How does a small helical protein hold on to a surface that mixes tyrosine rings and hydrophobic side chains with positive charges and exposed backbone? Covering the greasy parts is useful, but each polar group buried along the way gives up its water and needs a new partner. That is the problem posed by this site on the antitermination protein NusG from an unclassified Bacteroidota organism.

The target sequence: MPWFALYTLSRQEKKASLYLEKQHIVHYLPLVKTLKQWSDRKKWVEEPLFKSYVFIQADFPSQTFYEATKTPGIAYPVRLEGKPHPIPDEVIEAIQQMIENGYRIKLQKIPLKAGTPVEIISGPLMGMRGEVVSGKGKFKFIIKVNTINTALLIDVPQENLSPLHKK

The starting design, a 78-residue minibinder: MSIEDVFKEAKELMKELNADEYKEAFDFMQNNMRKAEEFVKKKRGSEKLSPEELEEEVRNFQLNFLDYLRYFQYKKQQ

Backbone model:
Amino acid sequence: MPWFALYTLSRQEKKASLYLEKQHIVHYLPLVKTLKQWSDRKKWVEEPLFKSYVFIQADFPSQTFYEATKTPGIAYPVRLEGKPHPIPDEVIEAIQQMIENGYRIKLQKIPLKAGTPVEIISGPLMGMRGEVVSGKGKFKFIIKVNTINTALLIDVPQENLSPLHKK
Amino acid sequence: MSIEDVFKEAKELMKELNADEYKEAFDFMQNNMRKAEEFVKKKRGSEKLSPEELEEEVRNFQLNFLDYLRYFQYKKQQ
């Protein structure tokens, strides 16, 4: 079963996720902890990593896909050339692992300057493939989510990386 | 696909529905229209959508409905 990105209605990502769960539709809403300023204190809250997106796993066309589309808070699927466009499983897995392992994730819109293809050979993300660029004293490991025109960037130690294009 | 092209195909597909299918399609359409209105209203927040942006959003919701109608045909051919 492929993954698809669905747009949600504004600020209804969690509502959509709750209703998708009640319908037993396999879905993923990536959440990250954000420190928010209250009037007299700060509080950690979980907010969507990608505003107005939720991911589902379903065949297209299928009854499950249309039940997901009808779900409260869901607007429409992300399409390329008029058709819902699948997301590779390894992209979803990478997002899950980055969040589970507490990486500080930065988002950037595509296009990006091309990086060096690499594999992570040690650490929590071992086995993941992506690109790396160097910036101001650190290496940035990049995973592209082309369907939503967005890249995820995290800091990774140089010793954890191996180039994929070796002689 | 233009909004006009989507509308024309949907109209033709609606003619091929039986009474139960028509009821399901109508319920889907009503829910889809309600969401479209809410989406446009909330997305406008403090900023007005251009005519081009509004047309794109309308097309996306119309594609929801067209895909649903196409699914009735897909099921009949299985």

The binder's second helix faces the target's Leu9 loop and the stretch from Thr69 to Ile74, while its third helix lies along the target's Pro61, Tyr66, Tyr76 and Arg79. All structures and binding outcomes here are computed, and none is measured. Each trial makes a few swaps in the reference, meaning the best design so far.

## Trial 1: Positions 35 and 38

Grafting K35F and E38V onto the reference is predicted to loosen its grip. The binder's Lys35 hydrogen-bonds to the target backbone at Thr69, Lys70, Thr71 and Ile74, whereas phenylalanine has no side-chain donor and only grazes Ile74. Valine gives up Glu38's contacts with the target's Leu9 and Gln12. New contacts elsewhere apparently fail to compensate, and the starting design remains the reference.

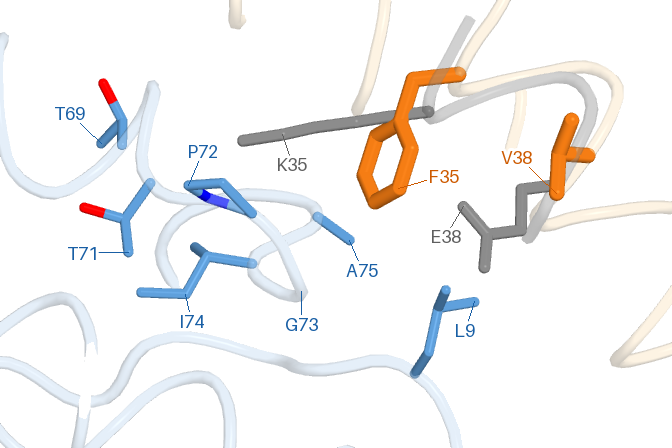
K35F and E38V near the target's Leu9, Thr69 and Ile74, with old side chains gray, new ones orange and target residues blue. In every panel, a dashed line is a polar contact in that particular model; some don't hold up in repeat predictions, and the text doesn't count them.

## Trial 2: Positions 35, 60 and 61

The set K35A, N60Q and F61T falls far below the reference in predicted binding. No reliable bound structure emerges. Alanine cannot make Lys35's hydrogen bonds, and threonine is much smaller than the Phe61 ring that rests on the target's Ala75 and Tyr76. Either loss could matter, and the effect of lengthening Asn60 is hidden among them.

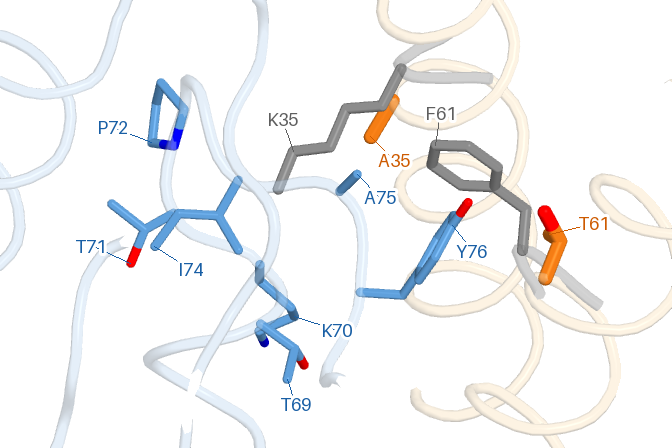
K35A and F61T beside the target's Thr69, Ile74, Ala75 and Tyr76.

## Trial 3: Positions 28 and 61

As I read the prediction, F28D with F61Q is a large loss for binding. The model cannot place this variant with confidence. In the reference, Phe28 leans on the target's Lys70 and Phe61 on its Ala75 and Tyr76. Aspartate might seem a natural partner for lysine, but these swaps together probably remove too much hydrophobic surface.

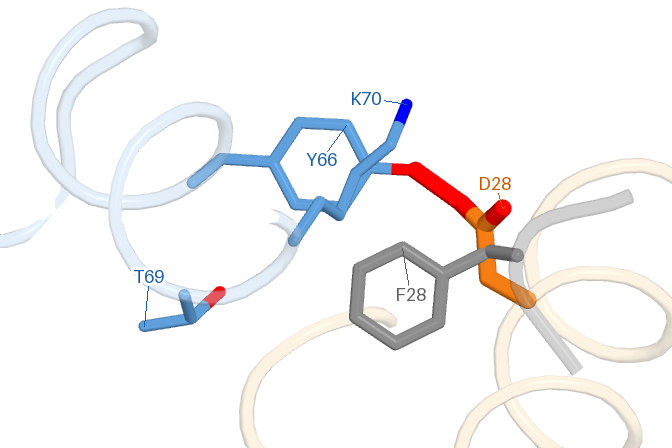
F28D near the target's Tyr66, Thr69 and Lys70.

## Trial 4: Positions 35 and 61

Putting K35E and F61Q into the reference sharply weakens its modelled hold, again leaving the pose uncertain. Backbone carbonyl oxygens accept hydrogen bonds, so a glutamate should suit that target pocket poorly where lysine serves as a donor. The Phe61 ring is also gone, so the blame cannot be divided.

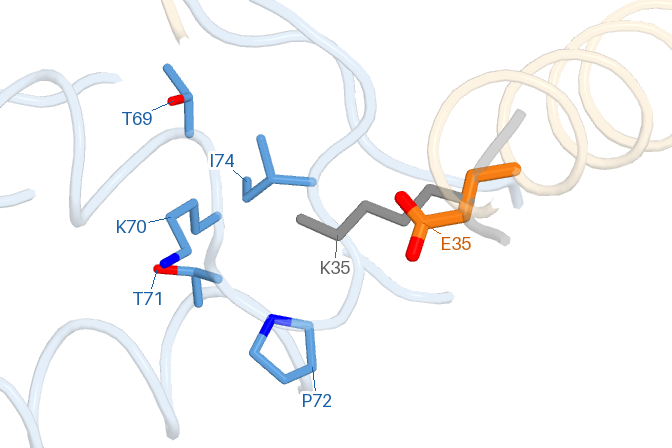
K35E beside the target's Thr69, Lys70, Thr71 and Ile74.

## Trial 5: Positions 35, 39 and 57

Together, K35Q, F39W and E57D roughly match the reference in predicted binding. Glutamine is a long donor too, and keeps the bonds to the target backbone at Thr69, Thr71 and Ile74. Tryptophan extends Phe39's contact with the target's Leu9 to Tyr7, Thr8 and Ala75, while Asp57 still bonds to Tyr76. The extra coverage brings no net gain, and the reference stays.

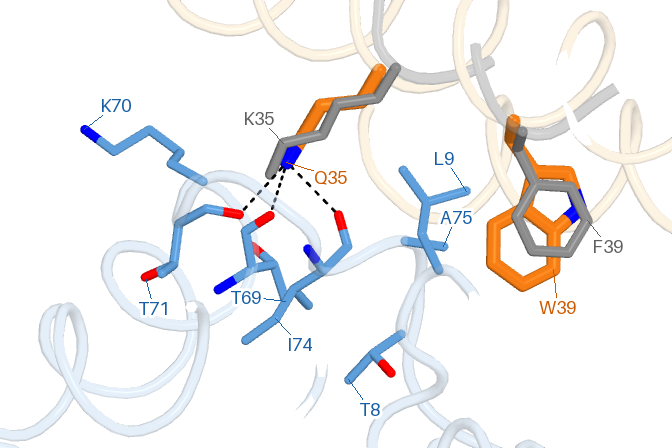
K35Q and F39W among the target's Thr8, Leu9, Thr69, Ile74 and Ala75.

## Trial 6: Positions 31, 35 and 64

The prediction makes N31Y, K35L and N64Y a major setback for binding. Tyr31 loses the asparagine's bond to the target's Lys70 backbone. Leu35 touches the target's Ala75 but makes none of lysine's hydrogen bonds, a likely cost. Tyr64 looks well accommodated, bonding to the target's Thr69 and Lys70 and reaching Pro77, yet it cannot rescue the combination.

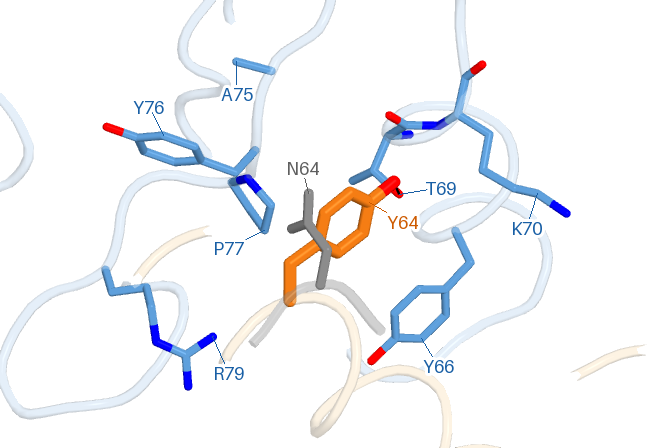
N64Y near the target's Thr69, Lys70, Tyr76 and Pro77.

## Trial 7: Positions 31, 42 and 74

Adding N31P, K42E and Y74M leaves the predicted grip essentially unchanged. Proline drops Asn31's bond to the target's Lys70 backbone, and methionine only brushes the target's Pro61, where Tyr74 sits snugly. Both contacts therefore seem dispensable. Glu42 comes near the target's Ser10 and Arg11 without forming a salt bridge. None of these swaps is kept.

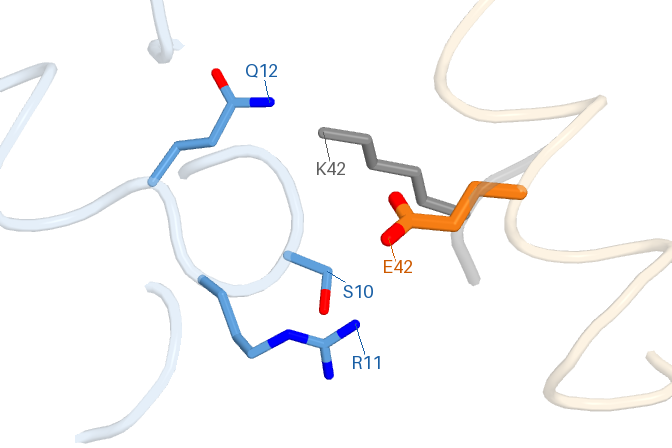
K42E facing the target's Ser10, Arg11 and Gln12.

## Trial 8: Positions 28, 57 and 68

The combination F28K, E57S and Y68F trails the reference badly in computed binding. Lys28 reaches the target's Tyr66 but brings a positive charge close to its Lys70, which plausibly causes repulsion. Ser57 loses the hydrogen bond to the target's Tyr76. Phe68 still lies against the target's Tyr66, so the contacts show no obvious cost for its missing hydroxyl.

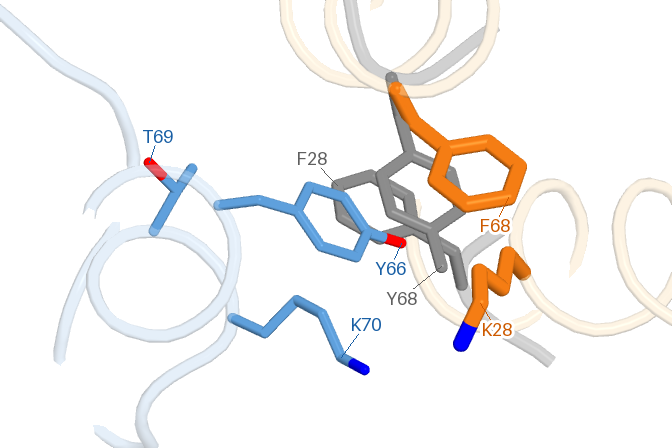
F28K and Y68F beside the target's Tyr66 and Lys70.

## Trial 9: Positions 63 and 64

By my reading, L63N with N64Y is a predicted non-event for binding. Asn63 stays against the target's Arg79. Tyr64 trades the asparagine's bond to the target's Ala75 backbone for bonds to Thr69 and contact with Pro77, while Lys35's backbone bonds partly rearrange. The reference stays, but tyrosine can evidently fit here, pointing to the other swaps as the trouble in trial 6.

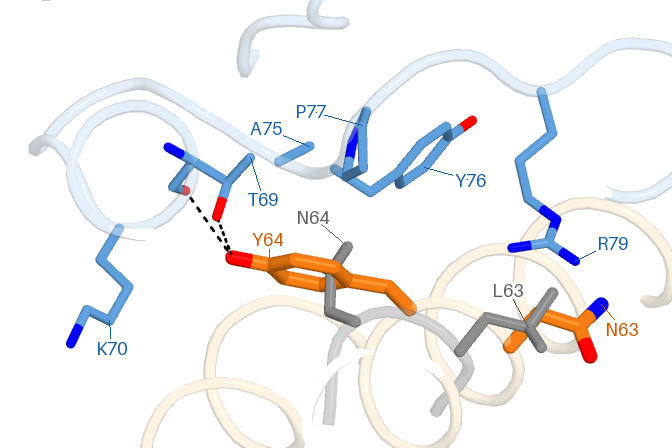
N64Y and L63N near the target's Thr69, Tyr76, Pro77 and Arg79.

## Trial 10: Positions 61 and 64

With F61H and N64H grafted on, the modelled hold is about the same. His61 preserves contact with the target's Ala75 and Tyr76, suggesting that a flat ring is what counts there. His64 adds the target's Tyr66 and Pro77 to the asparagine's packing partners and bonds to Thr69. Bonds from the binder's Asn31 and Glu38 disappear, and the pair is not adopted.

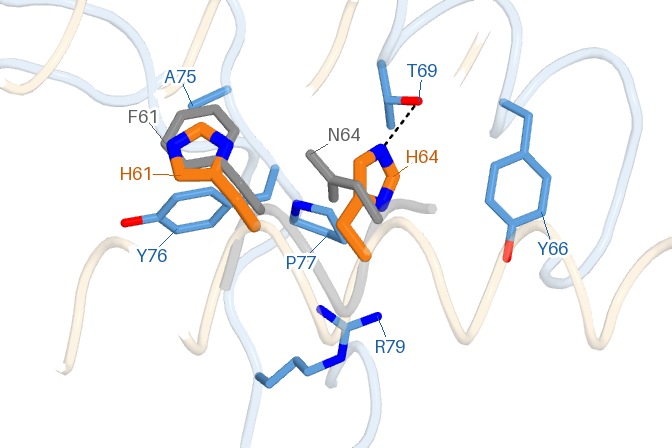
N64H and F61H among the target's Tyr66, Thr69, Ala75, Tyr76 and Pro77.

## Trial 11: Positions 5, 35 and 60

The set D5E, K35S and N60Q underperforms the reference in predicted binding. Position 5 has no stable contact either way, and Gln60 keeps touching the target's Tyr76 while gaining a bond to Arg79. Serine is the likelier problem: although it can donate a hydrogen bond, it seems too short to reach the target backbone that Lys35 engages.

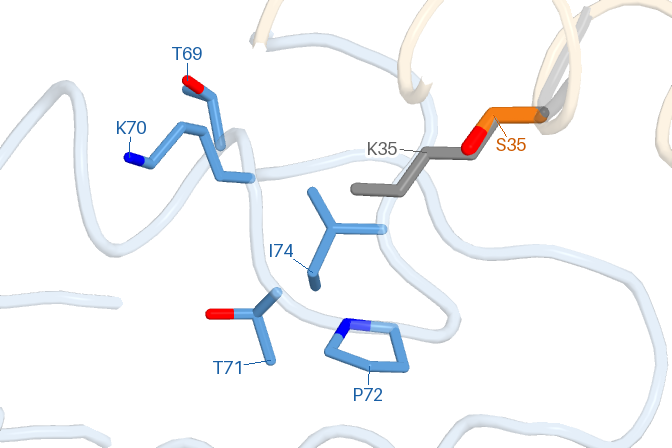
K35S near the target's Thr69, Lys70, Thr71 and Ile74.

## Trial 12: Positions 64 and 67

The way I see it, N64Q with D67L is a steep predicted loss. No trustworthy pose remains to inspect. Leucine cannot reproduce Asp67's salt bridge with the target's Arg79, and the longer glutamine may misplace the amide that Asn64 offers to the target's Ala75 backbone. Both explanations are tentative.

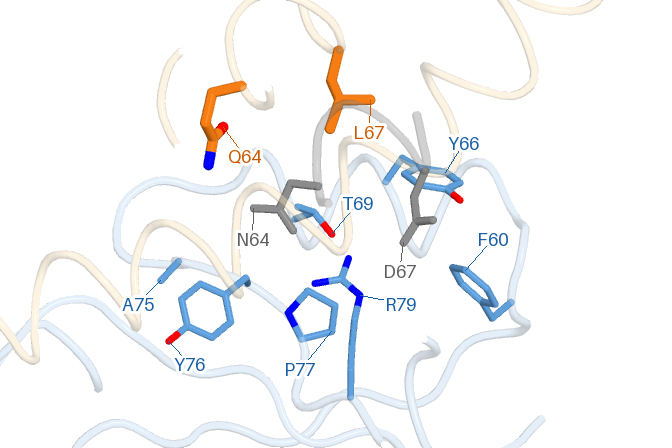
N64Q and D67L laid onto the earlier design's pose, near the target's Tyr66, Ala75 and Arg79.

## Trial 13: Positions 63, 64 and 68

Introducing L63D, N64F and Y68F greatly loosens the predicted grip, and the binder finds no dependable placement. Phenylalanine at 64 lacks the polar group with which tyrosine and histidine bond to the target's Thr69. Tyr68 also loses its hydroxyl, and any attraction between Asp63 and the target's Arg79 fails to save the design.

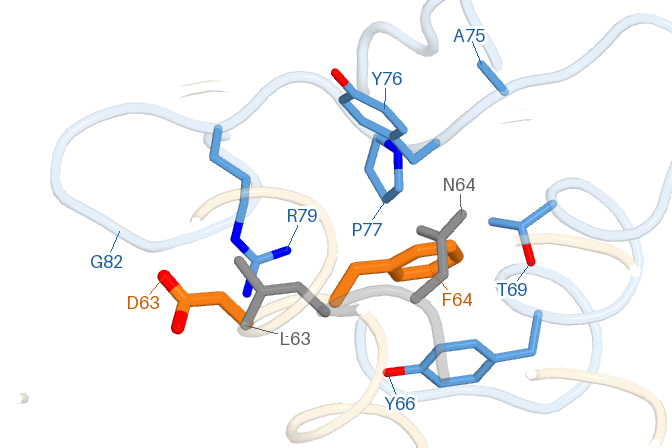
N64F and L63D near the target's Thr69, Tyr76, Pro77 and Arg79.

## Trial 14: Positions 60 and 64

The pair N60Q and N64H outperforms the reference in predicted binding. Gln60 maintains contact with the target's Tyr76. His64 gives up the Ala75 backbone bond but nestles among the target's Tyr66, Thr69, Tyr76 and Pro77, hydrogen-bonding to Thr69. That fuller fit is a plausible benefit, though His64 only ties when paired with His61, so credit belongs to the combination. This design becomes the reference.

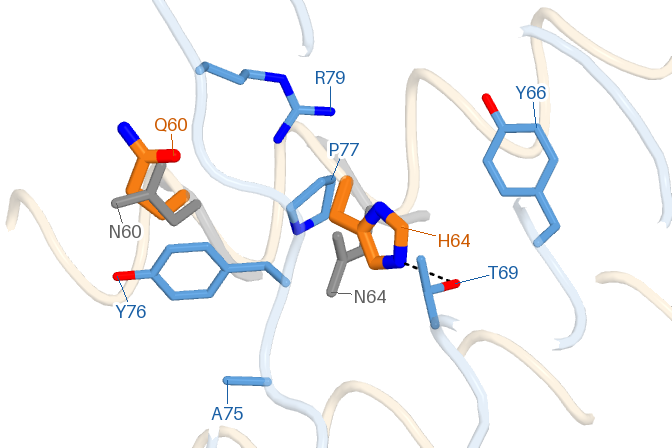
N64H and N60Q among the target's Tyr66, Thr69, Tyr76 and Pro77.

## Trial 15: Positions 39, 42 and 57

I read F39L, K42D and E57V as a predicted gain for binding. Leucine covers the target's Tyr7 and Leu9, as Phe39 does in the reference. Where Lys42 merely rests on the target's Ser10, aspartate adds a hydrogen bond to it and a salt bridge to Arg11, which Glu42 does not manage in trial 7. This may outweigh Val57's loss of the bond to the target's Tyr76. All three swaps enter the reference.

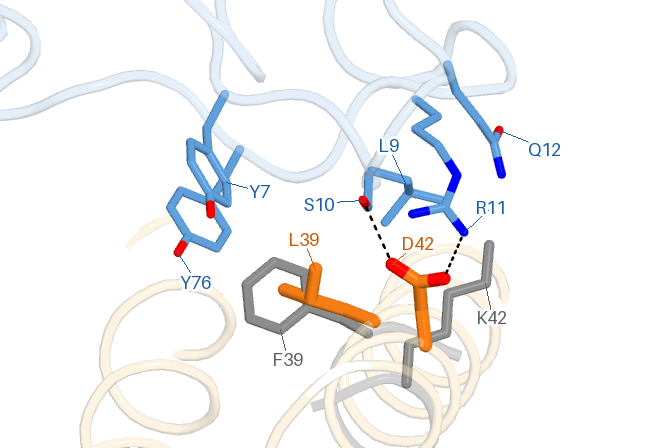
F39L and K42D beside the target's Tyr7, Leu9, Ser10 and Arg11.

## Trial 16: Positions 63, 68 and 71

Against the updated reference, L63I, Y68F and Y71D fare far worse in computed binding. The pose is unresolved. Tyr71 spans the target's Pro61, Ser62, Gln63 and Tyr66 and bonds to the Gln63 backbone, a reach aspartate cannot match. Isoleucine might also disturb Leu63's fit against the target's Arg79. Y68F again accompanies a large drop, though never on its own.

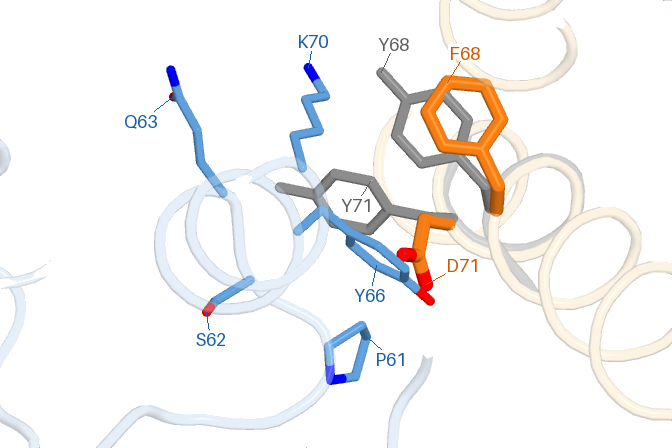
Y71D and Y68F laid onto the earlier design's pose, near the target's Pro61, Gln63 and Tyr66.

## Trial 17: Positions 14, 38 and 73

Grafting on M14I, E38A and Q73D makes little difference to the predicted grip. Positions 14 and 73 form no lasting target contacts. Alanine loses Glu38's bond to the target's Gln12 and most of its contact with Leu9, while the binder's Lys43 gains a bond to the target's Tyr7. Glu38 thus looks replaceable, hinting that K35F is the costlier swap in trial 1. The reference stays.

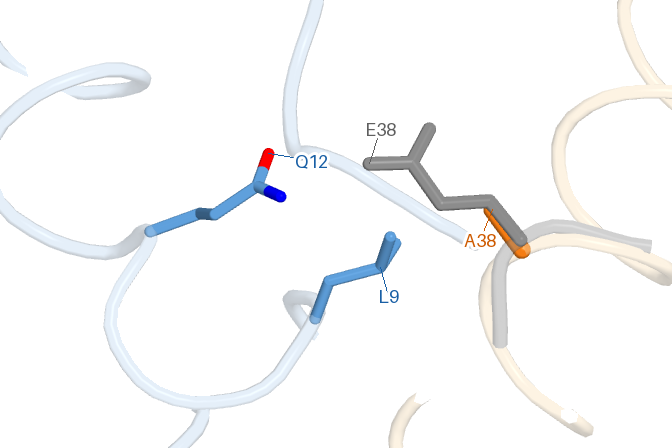
E38A beside the target's Leu9 and Gln12.

## What this target wants

The best design comes from trial 15 and carries F39L, K42D, E57V, N60Q and N64H. It is predicted to bind better than the start, with a confidently modelled interface.

Its sequence: MSIEDVFKEAKELMKELNADEYKEAFDFMQNNMRKAEELVKDKRGSEKLSPEELEEVVRQFQLHFLDYLRYFQYKKQQ

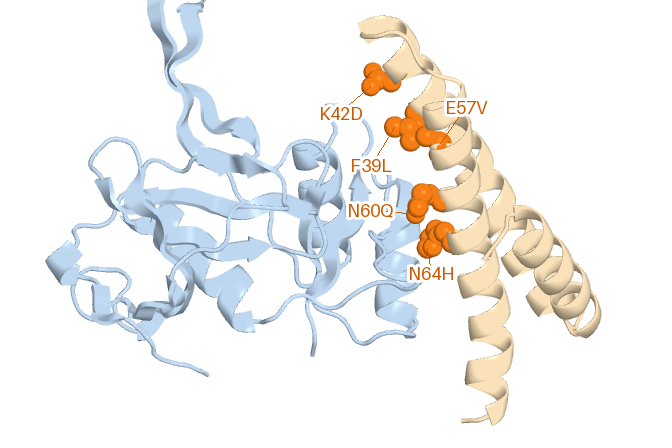
The final complex, with the target pale blue, the binder pale orange and side chains that differ from the start as orange spheres.

On the binder's second helix, the predictions favor a long hydrogen-bond donor at 35, lysine or possibly glutamine, for the target backbone from Thr69 to Ile74. They also favor phenylalanine at 28 against the target's Lys70, a hydrophobic residue at 39 over Leu9, and aspartate at 42 beside Ser10 and Arg11.

On the third helix, they favor a ring at 61 over the target's Ala75 and Tyr76, and a ring that can hydrogen-bond to Thr69 at 64, with histidine and Gln60 the best pairing seen. Asp67 facing the target's Arg79, and Tyr68 and Tyr71 around its Tyr66, are worth keeping. Binder positions 31, 38, 57 and 74 appear more forgiving.

Because the swaps come in groups, each preference is an inference. With that caution, the predictions argue against short, greasy or acidic side chains at 35, a charge at 28, losing the ring at 61 or 71, and removing the polar groups at 64, 67 or 68.